# Fitting a nanobody to a C_GCAxxG_C_C family protein

The surface this nanobody covers is mostly helical and rich in leucine, with a histidine, several glutamates and stretches of accessible backbone among the nonpolar side chains. It belongs to the target, a C_GCAxxG_C_C family protein from Chloroflexota.

Target sequence: MLLVVGEHVLGDLEPQCARMATGFAGGLGDTQQEMCGALSGGVLIIGGLLGRTSLDEDDAPALALVTRYRQRFLAEFEHTQCARLREKIVYAPGGPGSCATLVERAATIFLELLAEGAV

Starting nanobody: QVQLQESGGGLVQPGGSLRLSCAASGSLFSINLMGWYRQTPGNQRELVATIFSSGLTNYADSLKGRFTISRENAENTVYLQMNSLKPEDTAIYYCKYQEFLPSRGIFAYWGQGTQVTVSS

Backbone model:
């Protein structure tokens, strides 16, 4: 998510920013127990678009868009947890057998959200 | 302020083609997307296609394969190539310029719209 979609949305990523995303992989640290990397990757991109660099700046624009992305993610996939998504979608009977298709669908939802804007 | 100049609409027969263009001017931000939306009477505007300044595109599912969005960043101009036009494509087409400003939010600017009519 971040390394592919983020570069096209944010422009060239600073190497430190790209490295900071590593721990979110595999449902946080490859444990599969926390949020999907497609969700956390979108959250990181939103931070790059609308986030703040100091505590006295407004975080509401970023948080509002994160909330909308999470709602759309749940509407599409019903779960945010890596293990549940793998069980119910990725490796379910007739499923794609890898997270790549899920990440692609999540990226599409994310880009549609960005196109809608503040509404 | 951002201003949008649209052109290229008109009357065309079913199966025909049109190319819409939209030029943005004014105080532009580097992280932006441009796109096309359309609206029929009594309905909400619907997405047709968007393109980021990077060239990353997104299309409405129902329009994939017939419409192509492209962009000239040096002139801040977006194009919509519409092929195999159907009467159902009849609408007012609006150009959108949207920018993302850190800590401030998302800001959108709209063109005045251009009529596309597909009829025999």
């Amino acid at each position: 998510m971040l390394l592919v979609v983020g570069e096209h949305v944010l422009g060239d990523l600073e190497p430190q920013c790209a490295r900071m995303a590593t721990g979110f992989a595999g449902g946080l640290g490859d444990t599969q127990q926390e949020m999907c990397g497609a969700l956390s990757g979108g959250v990181l991109i939103i931070g790059g678009l609308l986030g703040r660099t100091s505590l006295d700046e407004d975080d509401a624009p970023a948080l509002a868009l994160v909330t909308r992305y999470r709602q759309r993610f749940l509407a599409e996939f019903e779960h945010t947890q890596c293990a549940r998504l793998r069980e119910k979608i990725v490796y379910a009977p007739g499923g794609p057998g890898s997270c790549a298709t899920l990440v692609e669908r999540a990226a599409t939802i994310f880009l549609e959200l960005l196109a809608e804007g503040a509404v | 302020q951002v201003q949008l100049q649209e052109s290229g609409g008109g009357l065309v027969q079913p199966g025909g083609s049109l190319r819409l263009s939209c030029a943005a001017s004014g105080s532009l931000f580097s992280i932006n997307l441009m796109g096309w939306y359309r609206q029929t009477p009594g309905n909400q505007r619907e997405l047709v296609a968007t393109i980021f300044s990077s060239g990353l595109t997104n299309y409405a599912d129902s329009l994939k394969g017939r419409f192509t969005i492209s962009r000239e960043n040096a002139e801040n101009t977006v194009y919509l190539q519409m092929n195999s036009l159907k009467p159902e494509d009849t609408a007012i087409y609006y150009c959108k310029y949207q920018e993302f400003l850190p800590s401030r939010g998302i800001f959108a600017y709209w063109g005045q719209g251009t009529q596309v009519t597909v009829s025999s």

All structures and binding changes here are computed by a predictive model, not measured in the lab. Numbering runs sequentially along each chain rather than following an antibody scheme.

At the start, the binder's CDR2 loop sets F52 against target V9, L111 and L114, while its S54 and L56 meet target H8. In CDR3, binder F100 and I106 share target L50, and binder K96, Q98 and S103 hydrogen-bond to the target's backbone. Each trial makes one or more swaps in the incumbent, the best design so far.

## CDR2 and the middle of CDR3

What happens with S54H+L101F, which puts a ring into each of these loops? Computed binding stays about level, so the starting design remains the incumbent. Histidine gives up serine's hydrogen bond to the backbone of target H8, but touches target L10 and G11 as well as H8, perhaps an even trade. Binder position 101 only grazes target L49 and L50 with either side chain.

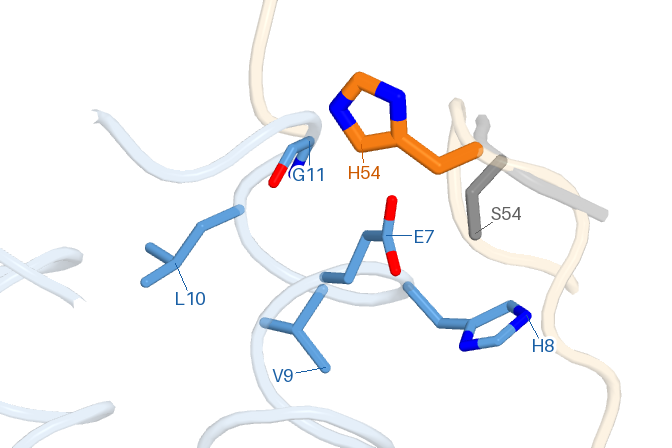
S54H beside target H8, L10 and G11, with the old side chain gray, the new one orange and target residues blue. Dashes in these pictures mark polar contacts in a single prediction; the text goes by what most predictions agree on, which may be fewer bonds.

How does F52M+F100W fare, removing a ring in CDR2 and enlarging one in CDR3? Computed binding goes down. Methionine keeps target V9 but loses L111 and L114, while tryptophan meets the same leucines as binder F100 did. Elsewhere, binder I31 and L33 gain contacts and S103 loses a hydrogen bond to target G51. Thinner packing at position 52 is a plausible cause, though neither swap is isolated.

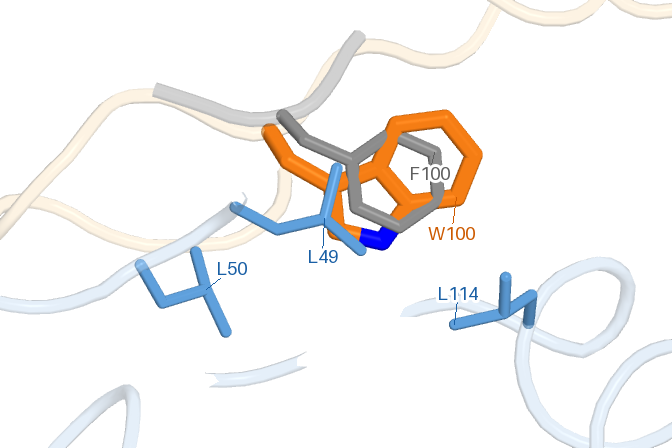
F100W with target L49, L50 and L114.

What does S54T+N58R do within CDR2? Computed binding goes up, and both swaps enter the incumbent. Threonine preserves serine's packing and backbone hydrogen bond at target H8. Where asparagine hardly reached target L111 and E112, arginine lies against the leucine and forms a salt bridge with the glutamate, a natural use of its long stem and positive tip. Binder L33 also gains contact with target A115. The contacts point toward arginine, but either swap could contribute.

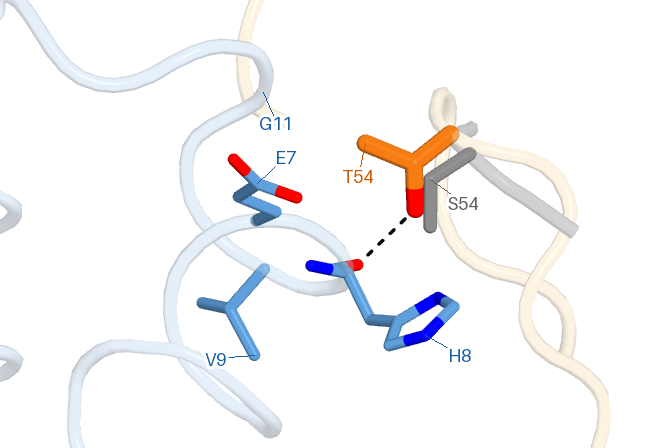
S54T with target E7, H8, V9 and G11.

How about F52D+L101F, an acid in CDR2 and a ring in CDR3? Computed binding goes down sharply, and the model cannot place the nanobody reliably. Binder F52 had rested on target V9, L111 and L114, where burying a charge should be costly. Since the peripheral L101F also appeared in a neutral pair, aspartate is the likelier cause.

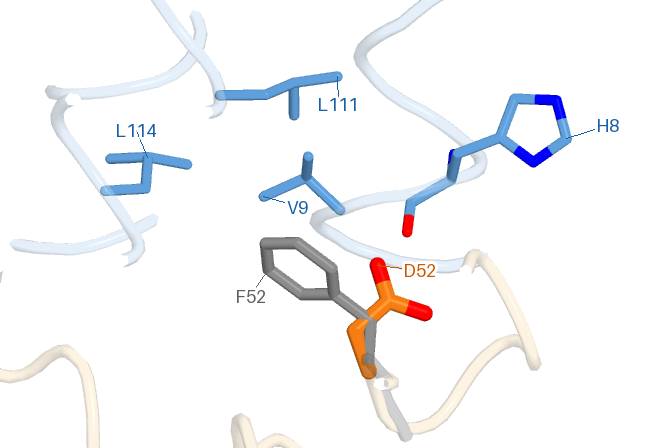
F52D laid onto the earlier design's pose, with target V9, L111 and L114.

## CDR3 around target L50

What follows from F100T alone? The swap is computed to be strongly unfavorable, with no dependable bound structure. Phenylalanine had spanned target L49, L50 and L114, and threonine is probably too short and polar to cover those leucines.

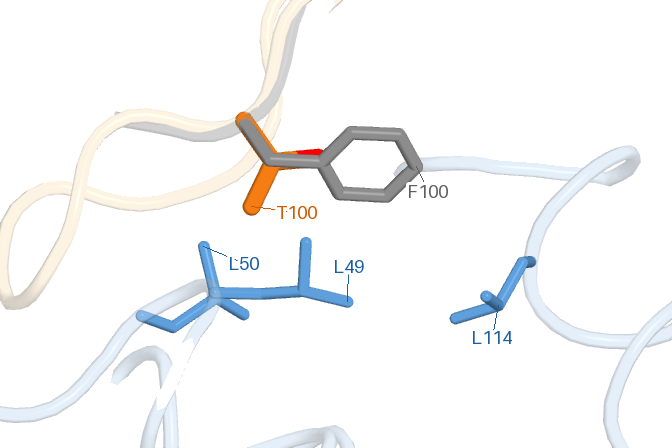
F100T laid onto the earlier design's pose, with target L49, L50 and L114.

And what of I106Y, farther along CDR3? Computed binding drops steeply, leaving the binding geometry uncertain. Isoleucine had nestled against target L50, L65 and G117. That space may suit a compact, branched hydrocarbon better than a long ring tipped with a hydroxyl.

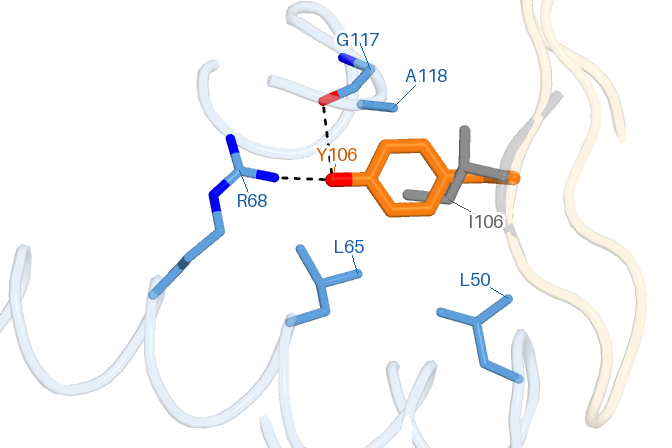
I106Y with target L50, L65, R68 and G117.

What is the effect of G105S, next door? It is computed to be highly unfavorable, and no trustworthy complex emerges. Glycine only skimmed target L50 and P61, so its contacts do not explain the loss. The loop may need a backbone shape or a close approach that glycine most easily allows.

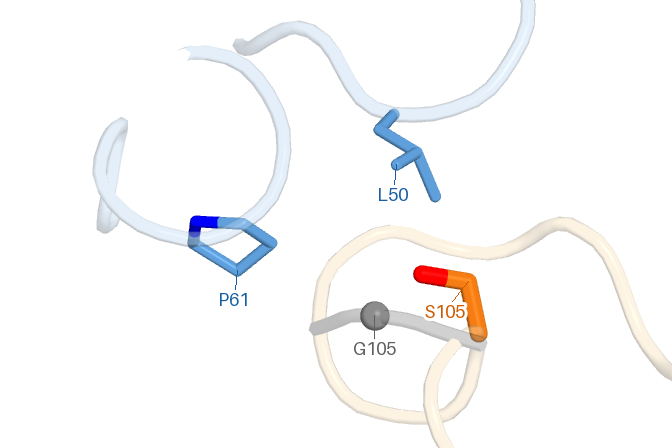
G105S laid onto the earlier design's pose, with target L50 and P61.

## The CDR2 face and the flanks of CDR3

How does F52T+L101Y perform, shrinking one side chain and enlarging another? Computed binding goes far down, with no settled placement of the binder. The pair removes the ring that covered target V9, L111 and L114, and adds one where leucine made little contact. This fits a need for nonpolar bulk at position 52, although tyrosine may share the blame.

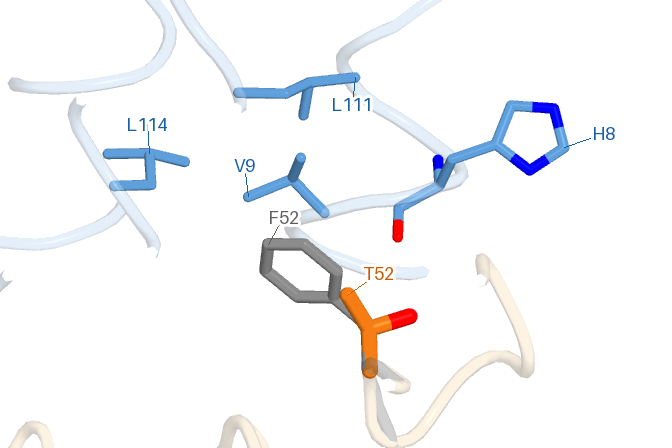
F52T laid onto the earlier design's pose, with target V9, L111 and L114.

What comes of L56I+P102E, in CDR2 and CDR3 respectively? The pair is computed to be very unfavorable, and its modelled contacts are too uncertain to read. Binder L56 had leaned on target H8 and L111, while binder P102 only brushed target L49, L50 and G51. Moving the side chain's branch could spoil packing, and trading proline for an acid could loosen CDR3.

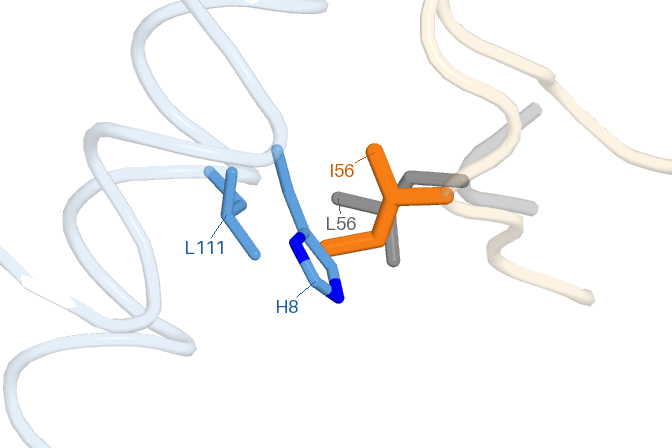
L56I with target H8 and L111.

What if both loops gain bulk through L56W+S103Q? Computed binding goes down. Tryptophan meets target H8 and L111, as leucine did. Glutamine keeps the backbone pairing with target L50, bonds to G51 through its side chain in place of its backbone, and spreads over target G51, R52, E57 and D58. These contacts offer no clear reason for the decline.

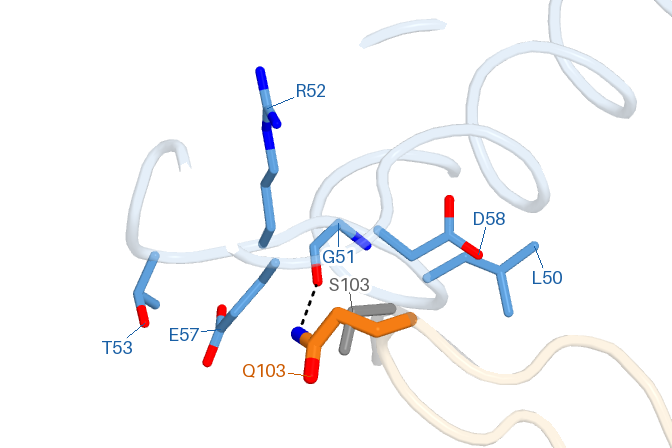
S103Q with target L50, G51, R52, E57 and D58.

Where does Q98W+P102Y lead, with new aromatics in CDR3? Computed binding falls a long way. Tryptophan touches target A115 and A118 but forfeits glutamine's hydrogen bond to the backbone of target L114, and binder K96 loses its bond to target A115. Tyrosine settles against target L49, which proline scarcely reached. The added packing may be poor compensation for those hydrogen bonds, or losing proline may itself hurt.

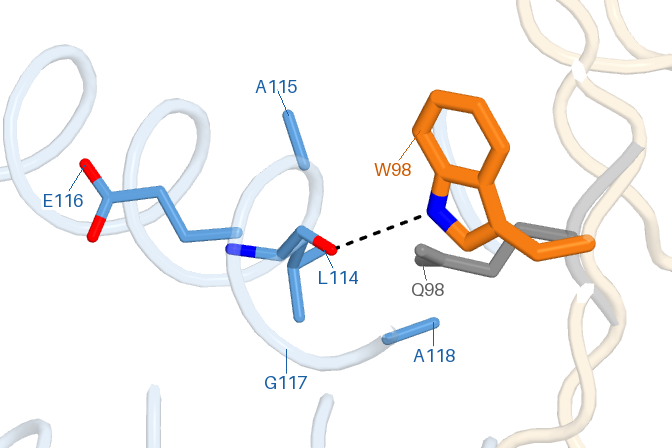
Q98W with target L114, A115 and A118.

What does F52W do by itself in CDR2? Computed binding goes up, and the swap joins S54T+N58R in the incumbent. Tryptophan retains target V9 and L114 but no longer packs against L111, so the gain does not come from new partners. Its broader ring may cover the remaining nonpolar surface more fully, consistent with the losses in every pair that put a smaller residue here.

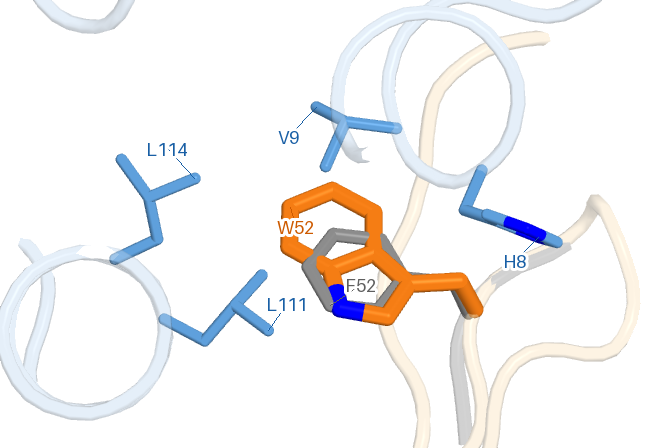
F52W with target H8, V9, L111 and L114.

How does this incumbent respond to L56F+S103T? The pair is computed to be favorable, and both swaps are carried forward. Phenylalanine takes over leucine's contacts with target H8 and L111. Threonine keeps the backbone pairing with target L50 and the packing against E57, and adds target R52. Yet serine's hydrogen bonds to target G51 and E57 disappear, as does binder R58's salt bridge. Closer packing may outweigh those losses, but the credit cannot be divided.

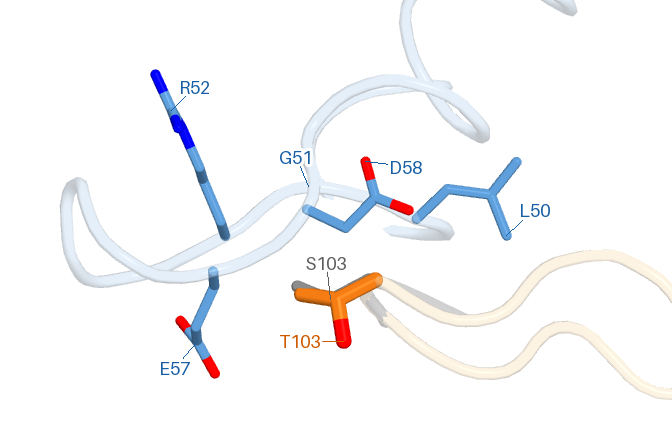
S103T with target L50, G51, R52 and E57.

## The loops facing target H8, L49 and L50

What happens when G105M places a flexible, nonpolar side chain in CDR3? Computed binding goes down heavily. Methionine makes only glancing contact with target L50 and P61, like glycine, while binder F100 and I106 both lose target L50. Together with G105S, this suggests that a side chain here disturbs how the loop seats its other residues.

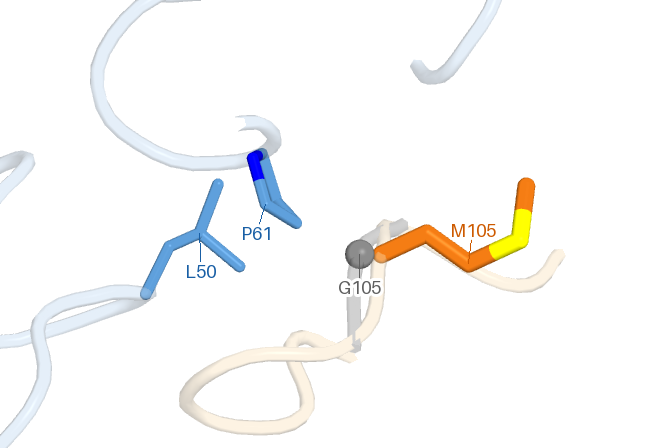
G105M with target L50 and P61.

What about F56N+F100V, which removes a ring each from CDR2 and CDR3? It is computed to be strongly unfavorable. Asparagine hydrogen-bonds to target H8 but leaves L111, and valine holds target L49 and L50 but not L114. Binder I106 also slips off target L50 and L65. Binder T54 gains target L10 and binder R58 recovers its salt bridge, apparently too little to offset the lost hydrophobic packing.

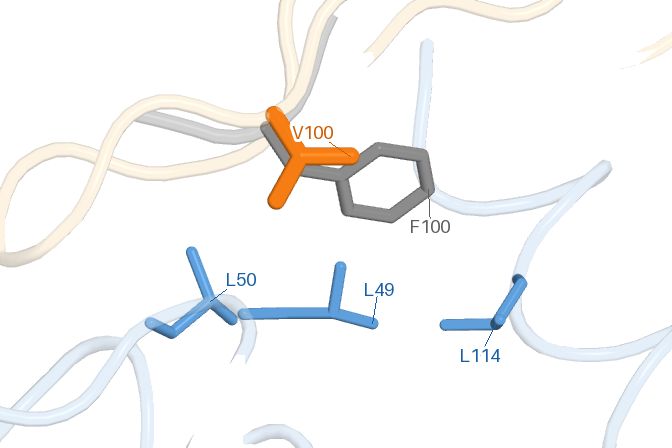
F100V with target L49, L50 and L114.

How does F56Y+G105L turn out, adding a hydroxyl in CDR2 and a branched side chain in CDR3? Computed binding plunges, and the model finds no convincing arrangement. Binder F56 had covered target H8 and L111, while binder G105 sat just by target L50 and P61. The other swaps of that glycine make leucine the main suspect, leaving tyrosine's effect unknown.

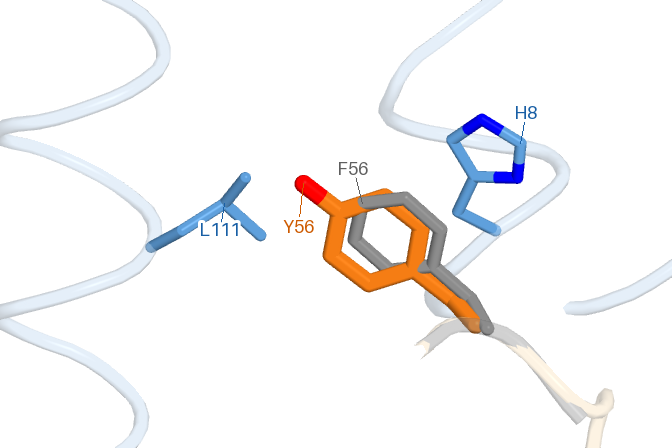
F56Y laid onto the earlier design's pose, with target H8 and L111.

What results from I31W+L101V, in CDR1 and CDR3? Computed binding goes down by a wide margin. Isoleucine had little contact with the target, whereas tryptophan hydrogen-bonds to the backbone of target L10 and presses against L10, G48 and L49. Valine stays as peripheral as leucine, and binder I106 gains target A118. The contacts look richer and do not explain the result.

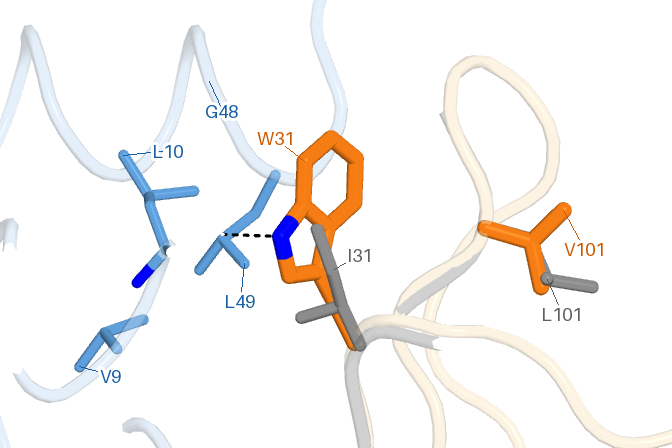
I31W+L101V with target V9, L10, G48 and L49.

## The interface as a whole

The best design carries F52W+S54T+L56F+N58R+S103T. Its computed binding is far above that of the start, and its interface is predicted with confidence.

Final nanobody: QVQLQESGGGLVQPGGSLRLSCAASGSLFSINLMGWYRQTPGNQRELVATIWSTGFTRYADSLKGRFTISRENAENTVYLQMNSLKPEDTAIYYCKYQEFLPTRGIFAYWGQGTQVTVSS

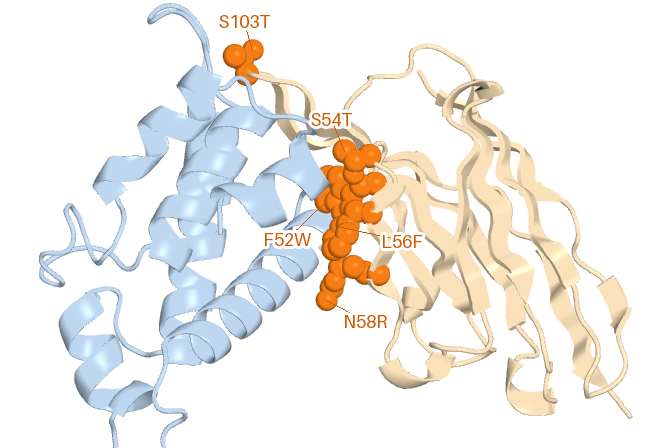
The final complex, with the target pale blue, the binder pale orange and side chains that differ from the start as orange spheres.

The predictions favor a binder that covers this target's nonpolar surface while hydrogen-bonding to its backbone. In CDR2, that means a large aromatic at position 52, with tryptophan preferred over target V9 and L114. Binder T54, F56 and R58 complete the cover of target H8 and L111, though each arrived in a pair, and the arginine's salt bridge is absent from the best design.

In CDR3, the predictions favor phenylalanine at 100 across target L49, L50 and L114, isoleucine at 106 against target L50 and L65, and glycine at 105. The best design also keeps polar K96 and Q98 bonded to the backbone of target A115 and L114, and a small residue at 103 paired with the backbone of target L50.

The clearest things to avoid are a side chain at 105, a small polar residue at 100 and tyrosine at 106. Paired swaps also argue, less directly, against shrinking position 52, replacing binder P102, or putting tryptophan at 31 or 98, even where it reaches more of the target.